# Swapping side chains on a minibinder for a bacterial VOC family protein

The starting design is an 83-residue helical minibinder that rests its first and fifth helices against the target, a bacterial VOC family protein. All structures and outcomes here are computed, and none has been tested in the lab.

Target sequence: MKQINPYLKFNGNCREAMTFYKDCLGGELTLNTVAGSPMEAAMPAAMKDLVLHAVLSTGAATVMGSDMSGPNGVSAGNNMTICVVCESREEIETAFARMAEGGTIKQPLSQQPFGMYGDLIDKYGYAWMFQFTGA

Starting binder: SKLELQKKLVAVFKGFLEDIEENGATFQDLVNSKEYQDFLKDVEDENKKETIKDMVENAVKEGETTKPNAYYLMQQIYMLIAQ

The two are predicted to dock like this:
């Protein structure tokens, strides 16, 4: 085993969501769409912009996504949260504020005995927690 | 090559999608088709081959044969080949 990565599913807005995550977390985003792939030949034109596979690489971490969610779509659960471990106060403050845009803050970012912590539901329905414990 | 295998997969499903619309074809008809069986023979990775078989058999048992379900099945196999 080399790593475990979150793989997020979307109902057609994977490009928008993964671009938003790049804006929040930084890194390099690679998108592979139906358009320009062999699958285009068998799929309706309305599906050309669906994301087959997306990878956001932040150096130390990887977040994946796709629109390949099936005919019943995607529904939010409540038993998973993605934990972002930040390396500085500036990073956690900036990333948390950006990820919160259009979403719901559950625990405002604040200093705790174990370090800075906050959590939220983003505007796509995914749960995130942010942590920075210092040097 | 993975790309050539993916193109063959798409060709199989393109024919199947037409058969659903025109003839009321089912996932069982896909399993029984020469085109699918020939595609399956070209899958060299035995673990991937078994996974593909399981995906299609599950669609036969659990899935209603519709164009949306066929698109989803094709997409799942397509991404498996890419791994």
């Amino acid at each position: 085993m080399k790593q475990i990565n979150p793989y997020l599913k979307f109902n057609g807005n994977c490009r928008e969501a993964m671009t938003f995550y790049k804006d929040c977390l930084g890194g390099e985003l690679t998108l592979n769409t139906v358009a320009g792939s062999p699958m285009e030949a068998a799929m309706p034109a309305a599906m050309k912009d669906l994301v087959l596979h997306a990878v956001l690489s932040t150096g130390a971490a990887t977040v994946m996504g796709s629109d390949m969610s099936g005919p019943n779509g995607v529904s939010a659960g409540n038993n998973m949260t993605i934990c972002v471990v930040c390396e500085s106060r500036e990073e956690i403050e900036t990333a948390f504020a950006r990820m919160a845009e259009g979403g719901t803050i559950k625990q405002p970012l604040s200093q705790q005995p174990f370090g800075m912590y906050g959590d939220l539901i983003d505007k796509y329905g995914y749960a995130w927690m942010f942590q920075f414990t210092g040097a | 090559s993975k790309l050539e295998l993916q193109k063959k997969l798409v060709a199989v499903f393109k024919g199947f999608l037409e058969d659903i619309e025109e003839n009321g074809a089912t996932f069982q008809d896909l399993v029984n088709s020469k085109e699918y069986q020939d595609f399956l023979k070209d899958v060299e990775d035995e673990n991937k081959k078994e996974t593909i078989k399981d995906m299609v058999e599950n669609a036969v048992k659990e899935g209603e044969t519709t164009k949306p379900n066929a698109y989803y099945l094709m997409q799942q196999i397509y991404m498996l080949i890419a791994q």

On binder helix 1, Leu3, Lys7 and Val10 gather around target Pro38, with Val10 also reaching Met39 and Ala42. On helix 5, Tyr71, Met74, Gln75 and Tyr78 cover a largely nonpolar surface that includes target Met39, Met43, Met47 and Met68. Binder Tyr72 lies along the target loop from Ser69 to Pro71, and binder Met79 meets target His53. Every swap below is in the binder.

## Step 1: Val31 to Lys, Pro68 to Glu, Asn69 to Lys

Val31, on helix 2, has no lasting target contact, while Pro68 and Asn69 graze target Pro71. Together these swaps reduce predicted binding relative to the starting design, which remains the current lead. The variant cannot be placed reliably on the target, so contacts offer no explanation.

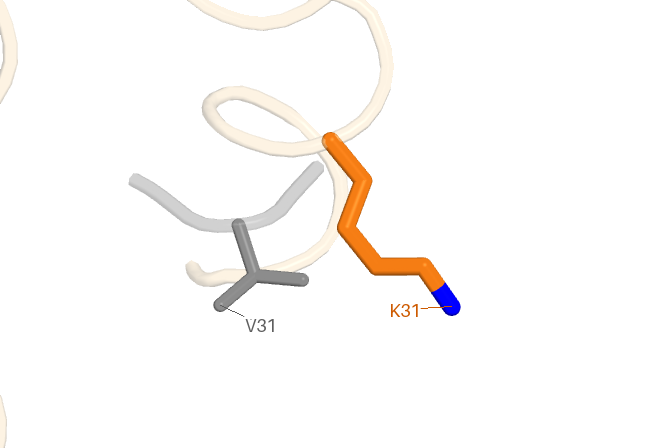
Val31 to Lys, overlaid on the earlier pose, with the old side chain gray and the new orange; target residues, blue in close-ups, are too distant to appear here. Here and below, any dashes link polar atoms that lie close in one sampled model; the description keeps to bonds found in a majority of the models.

## Step 2: Tyr71 to Asp

Tyr71 rests against target Met43, Pro44 and Met47. Predicted binding deteriorates after the swap, and no dependable binding arrangement emerges. A short, charged side chain is probably a poor cover for this greasy patch.

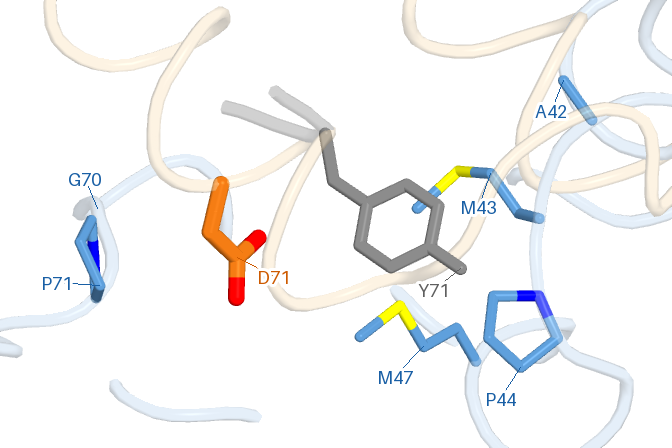
Tyr71 to Asp, overlaid on the earlier pose, near target Met43, Pro44 and Met47.

## Step 3: Val31 to Phe, Ala70 to Val, Gln76 to Lys

None of the old residues holds a steady contact with the target. With these swaps, the design ends up a stronger predicted binder and becomes the current lead.

Lys76 now brushes target Met68, and binder Met79 also gains contact with it, while Phe31 and Val70 stay off the interface. Helix 5 may sit more snugly, but no single swap can take the credit.

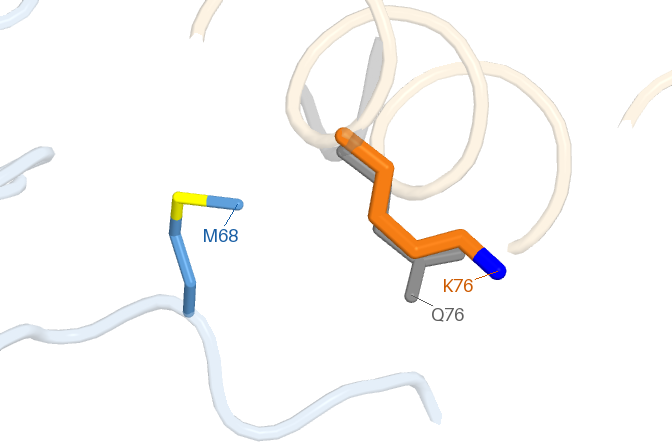
Gln76 to Lys beside target Met68.

## Step 4: Leu17 to Met, Met74 to Ala

In the current lead, Leu17 on helix 1 touches target Ala42, and Met74 touches target Met39, Ala42 and Met43. The modelled effect is strongly unfavorable for binding, and the binder's placement becomes uncertain. Alanine plausibly leaves a gap against the target, though the swap at 17 may contribute.

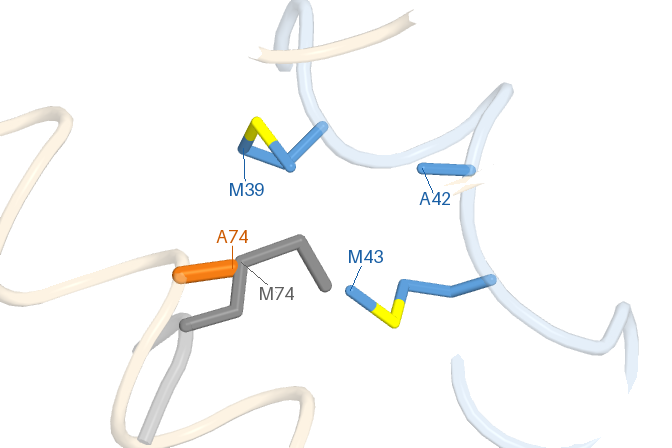
Met74 to Ala with target Met39, Ala42 and Met43.

## Step 5: Pro68 to Glu, Met74 to Trp, Gln75 to Asn

Pro68 skims target Pro71. Met74 and Gln75 share target Met39 and Met43, and also reach Ala42 and Met68 respectively. Against the current lead, the computed outcome is sharply negative, with no trustworthy pose. Tryptophan may crowd position 74, or asparagine may fall short at 75; the effects cannot be separated.

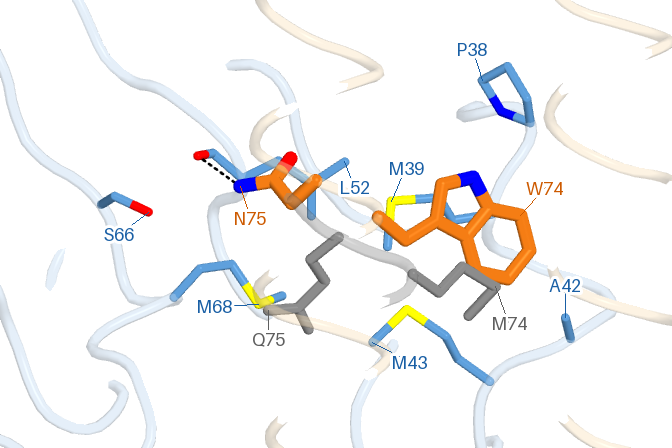
Gln75 to Asn and Met74 to Trp among target Met39, Ala42, Met43 and Met68.

## Step 6: Val10 to Pro, Tyr72 to Leu, Lys76 to Tyr

Val10 meets target Pro38 and Met39, Tyr72 follows the target loop from Met68 to Pro71, and Lys76 brushes Met68. These swaps are expected to make a far looser binder than the current lead. There is no reliable complex to inspect. Proline, which lacks a backbone NH, could disrupt helix 1, and leucine could cover the loop less well.

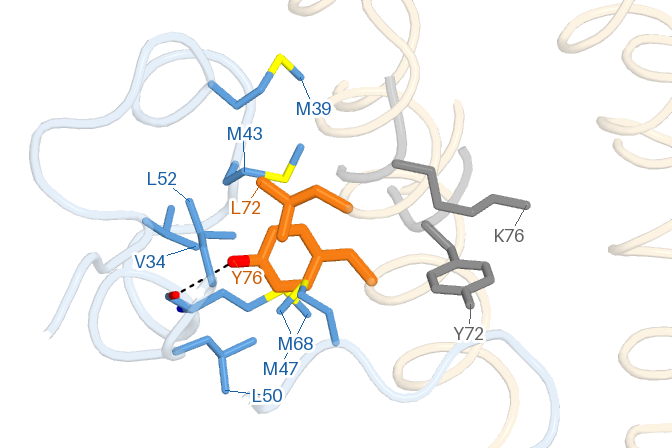
Tyr72 to Leu and Lys76 to Tyr, with target residues including Met39, Leu52 and Met68.

## Step 7: Ala82 to Gly

Ala82 sits near the binder's end, with no persistent target contact. The swap does essentially nothing to predicted binding and is not kept. Glycine makes no steady contact either, and its flexibility probably costs little so late in helix 5.

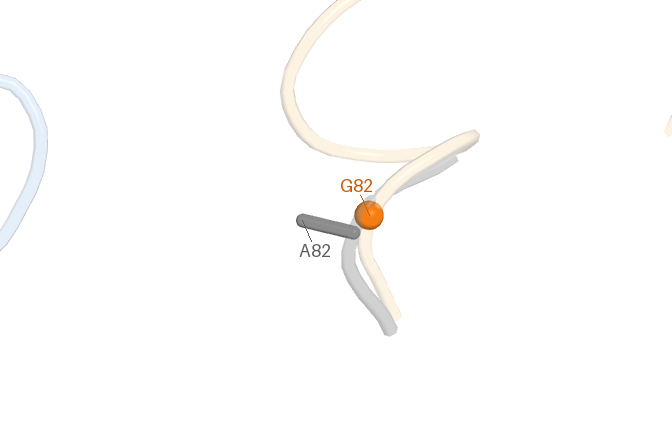
Ala82 to Gly, with no target residue near enough to draw.

## Step 8: Gln75 to Val

Gln75 lies among target Met39, Met43 and Met68. Predicted binding deteriorates greatly, and the binder finds no convincing position. Being nonpolar is apparently not enough here: valine probably lacks the reach, and its branched shape suits a helix less well.

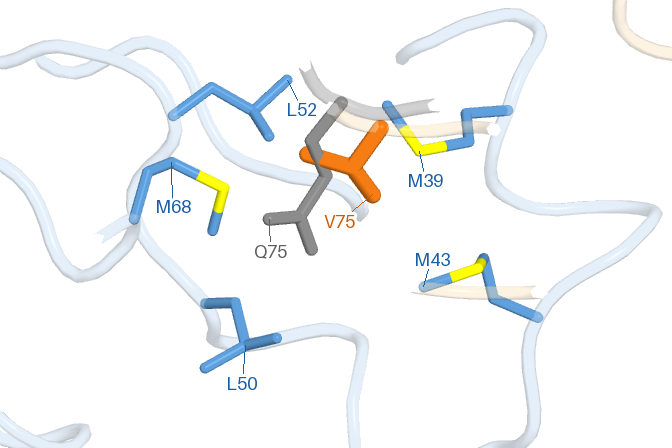
Gln75 to Val with target Met39, Met43, Leu52 and Met68.

## Step 9: Val10 to Glu

Val10 nestles against target Pro38 and Met39. Swap in glutamate and the design ends up a much weaker predicted binder, without a well-defined pose. The likely cost is stripping water from a charged group to press it against nonpolar residues.

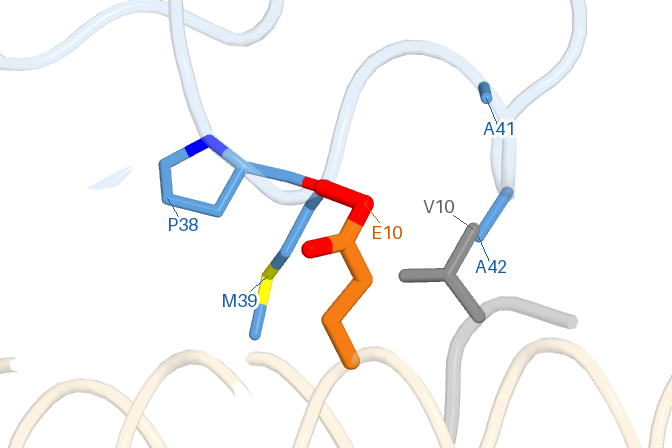
Val10 to Glu with target Pro38, Met39, Ala41 and Ala42.

## Step 10: Tyr71 to Met, Lys76 to Trp

Tyr71 covers target Met43, Pro44 and Met47, while Lys76 lightly meets target Met68. The predicted effect is heavily unfavorable, and the new contacts cannot be read with confidence. Flexible methionine may be no substitute for a flat ring, but bulk at 76 could also be responsible.

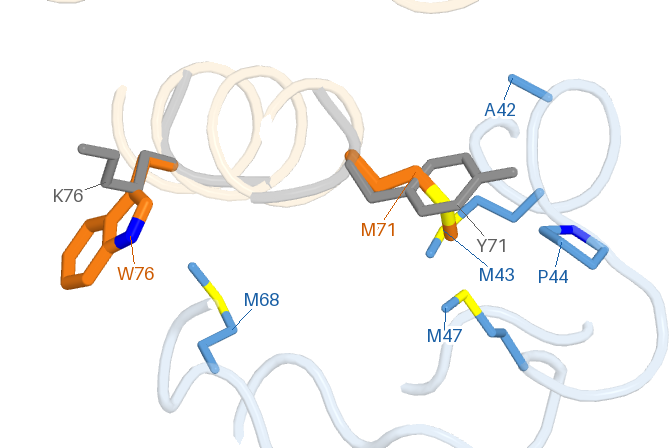
Tyr71 to Met and Lys76 to Trp, overlaid on the earlier pose, with target Met43, Pro44, Met47 and Met68.

## Step 11: Asn69 to Asp, Gln75 to Tyr

Asn69 grazes target Pro71, and Gln75 contacts target Met39, Met43 and Met68. The computed outcome is positive for binding, and both swaps join the current lead.

Tyr75 lies against target Met39, Leu52 and Met68, and hydrogen bonds to Ser66 and the Leu52 backbone. Asp69 still only grazes Pro71. Binder Val10 gains target Ala42 and binder Pro68 settles onto Pro71, while binder Met79 loses Leu52 and Met68. A ring that combines nonpolar contact with a polar tip is the likelier cause, although neither swap is made alone.

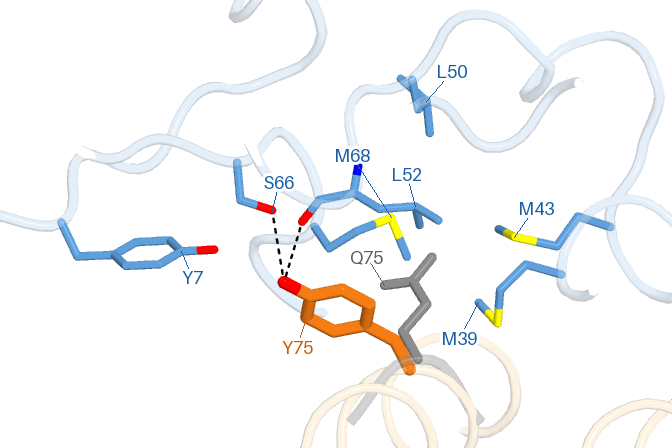
Gln75 to Tyr with target Met39, Leu52, Ser66 and Met68.

## Step 12: Tyr71 to Ser, Tyr75 to Gln

Tyr71 covers target Met43, Pro44 and Met47; Tyr75 sits among target Met39, Leu52 and Met68, hydrogen bonded to Leu52 and Ser66. The pair is predicted to make a much looser binder, with no credible pose. Earlier leads accommodate Gln75, so suspicion falls on losing the ring at 71, on top of giving up Tyr75's interactions.

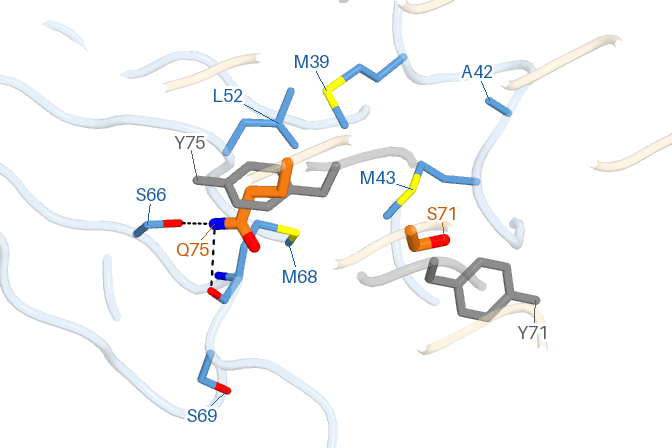
Tyr75 to Gln and Tyr71 to Ser with target Met39, Met43, Leu52 and Ser66.

## Step 13: Asp69 to Ser, Met74 to Asn, Tyr75 to His

Asp69 skims target Pro71, Met74 contacts target Met39, Ala42 and Met43, and Tyr75 fills the site beside target Leu52. These swaps greatly reduce predicted binding and leave the complex unresolved. Smaller, more polar side chains at 74 and 75 probably match the methionine-rich surface poorly.

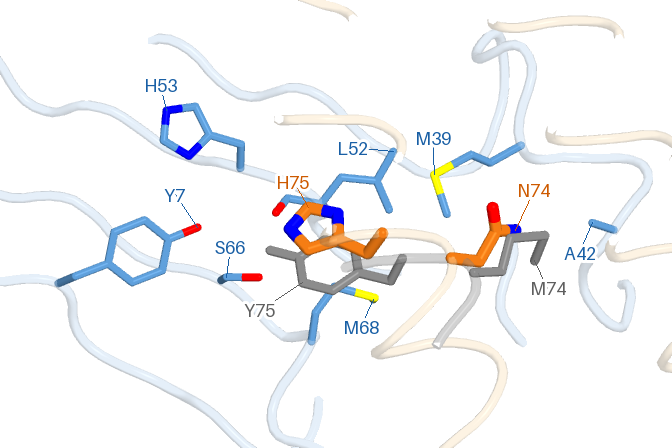
Tyr75 to His and Met74 to Asn with target Met39, Ala42, Leu52 and Met68.

## Step 14: Tyr75 to Glu

Tyr75 touches target Met39, Leu52 and Met68, with hydrogen bonds to Ser66 and the Leu52 backbone. Modelled binding deteriorates after this swap. Glu75 keeps Met39 and Met68 but loses Leu52 and the hydrogen bonds, which suggests that those interactions matter.

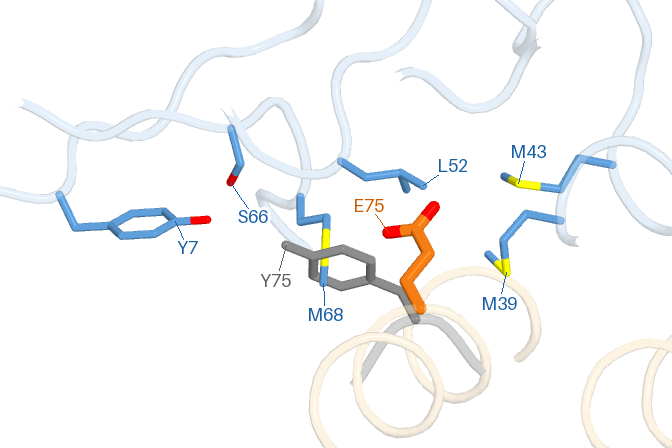
Tyr75 to Glu with target Met39, Leu52, Ser66 and Met68.

## Step 15: Lys7 to Glu

Lys7 leans on target Pro38. With glutamate swapped in, the design is predicted to bind much like the current lead, which keeps its lysine. Glu7 still touches Pro38, so this contact probably depends on the side chain's carbon stem more than its charge.

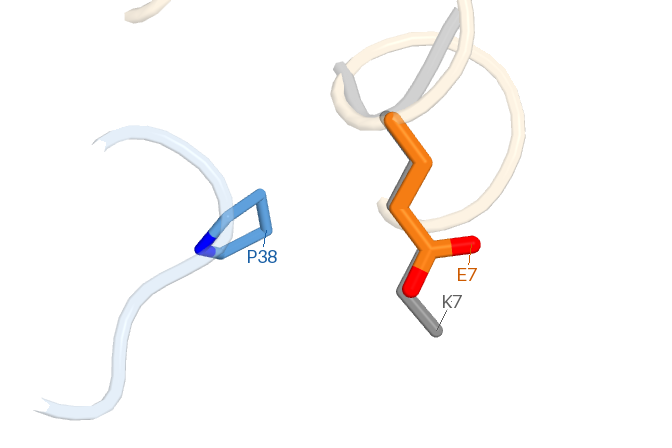
Lys7 to Glu beside target Pro38.

## Step 16: Val10 to Ile

In the current lead, Val10 contacts target Pro38, Met39, Ala41 and Ala42. The predicted effect is unfavorable for binding, so valine stays. Ile10 loses Ala41 and keeps the rest. The fit may be close enough that an extra carbon disturbs it.

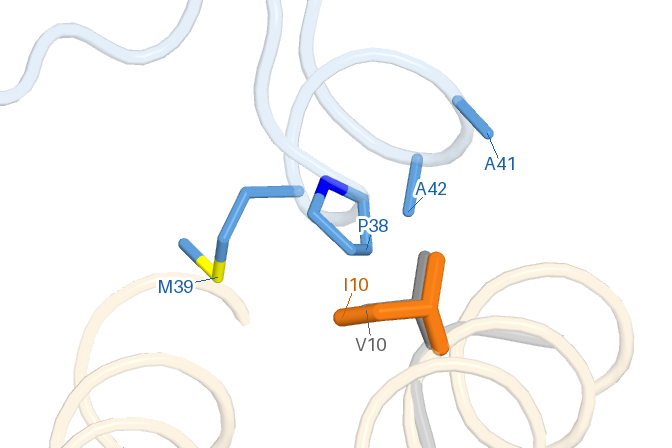
Val10 to Ile with target Pro38, Met39, Ala41 and Ala42.

## Step 17: Tyr75 to Trp

Tyr75 lies between target Met39, Leu52 and Met68, bonding to Ser66 and the Leu52 backbone. Against the current lead, the computed outcome is positive, and the swap is kept.

Trp75 retains the nonpolar contacts and the Leu52 backbone hydrogen bond but loses the bond to Ser66. Binder Asp69 also makes fuller contact with target Pro71. The larger ring probably fills the site better while still offering a hydrogen bond donor.

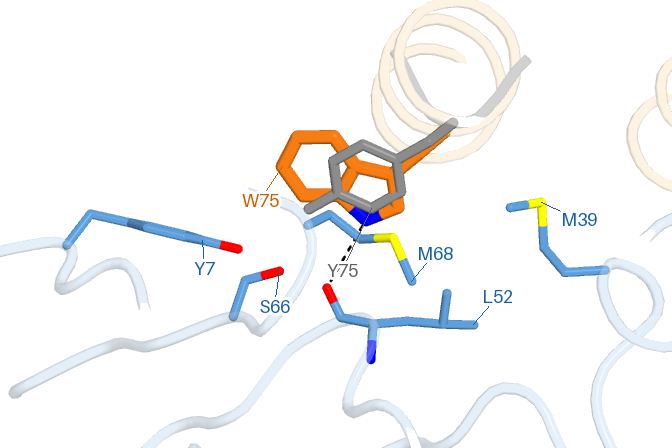
Tyr75 to Trp with target Tyr7, Met39, Leu52, Ser66 and Met68.

## The resulting design

The best design comes from step 17 and carries Val31 to Phe, Asn69 to Asp, Ala70 to Val, Gln75 to Trp and Gln76 to Lys. It is predicted to bind far better than the start, with a confidently modelled interface.

Final binder: SKLELQKKLVAVFKGFLEDIEENGATFQDLFNSKEYQDFLKDVEDENKKETIKDMVENAVKEGETTKPDVYYLMWKIYMLIAQ

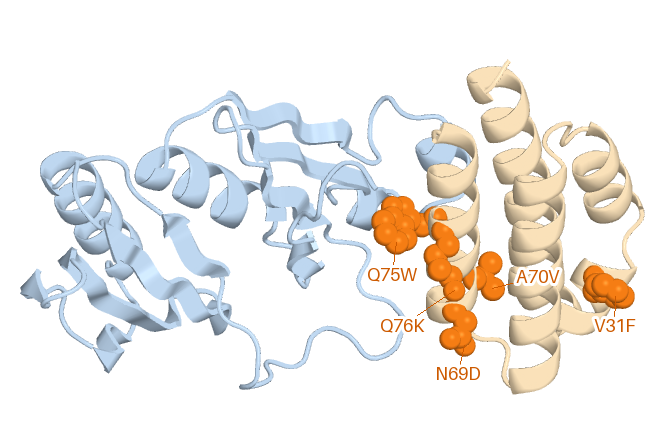
The whole final complex, with the target pale blue, the binder pale orange and side chains that differ from the start as orange spheres.

## What this target wants

The predictions favor close nonpolar coverage of the target's methionine-rich face by binder helices 1 and 5. Position 75 does best with a large aromatic side chain that reaches target Met39, Leu52 and Met68 and hydrogen bonds to the Leu52 backbone, with tryptophan ahead of tyrosine. Position 10 favors compact valine against target Pro38 and Met39, and position 71 favors tyrosine over target Met43, Pro44 and Met47.

Binder Met74 and Tyr72 look worth keeping, though they are changed only alongside other residues. Binder Leu3, Tyr78 and Met79 also line the interface but are never varied, while positions 7 and 82 tolerate the swaps tried. The predictions argue against acidic side chains at 10, 71 or 75, short ones at 75, and extra bulk at 10.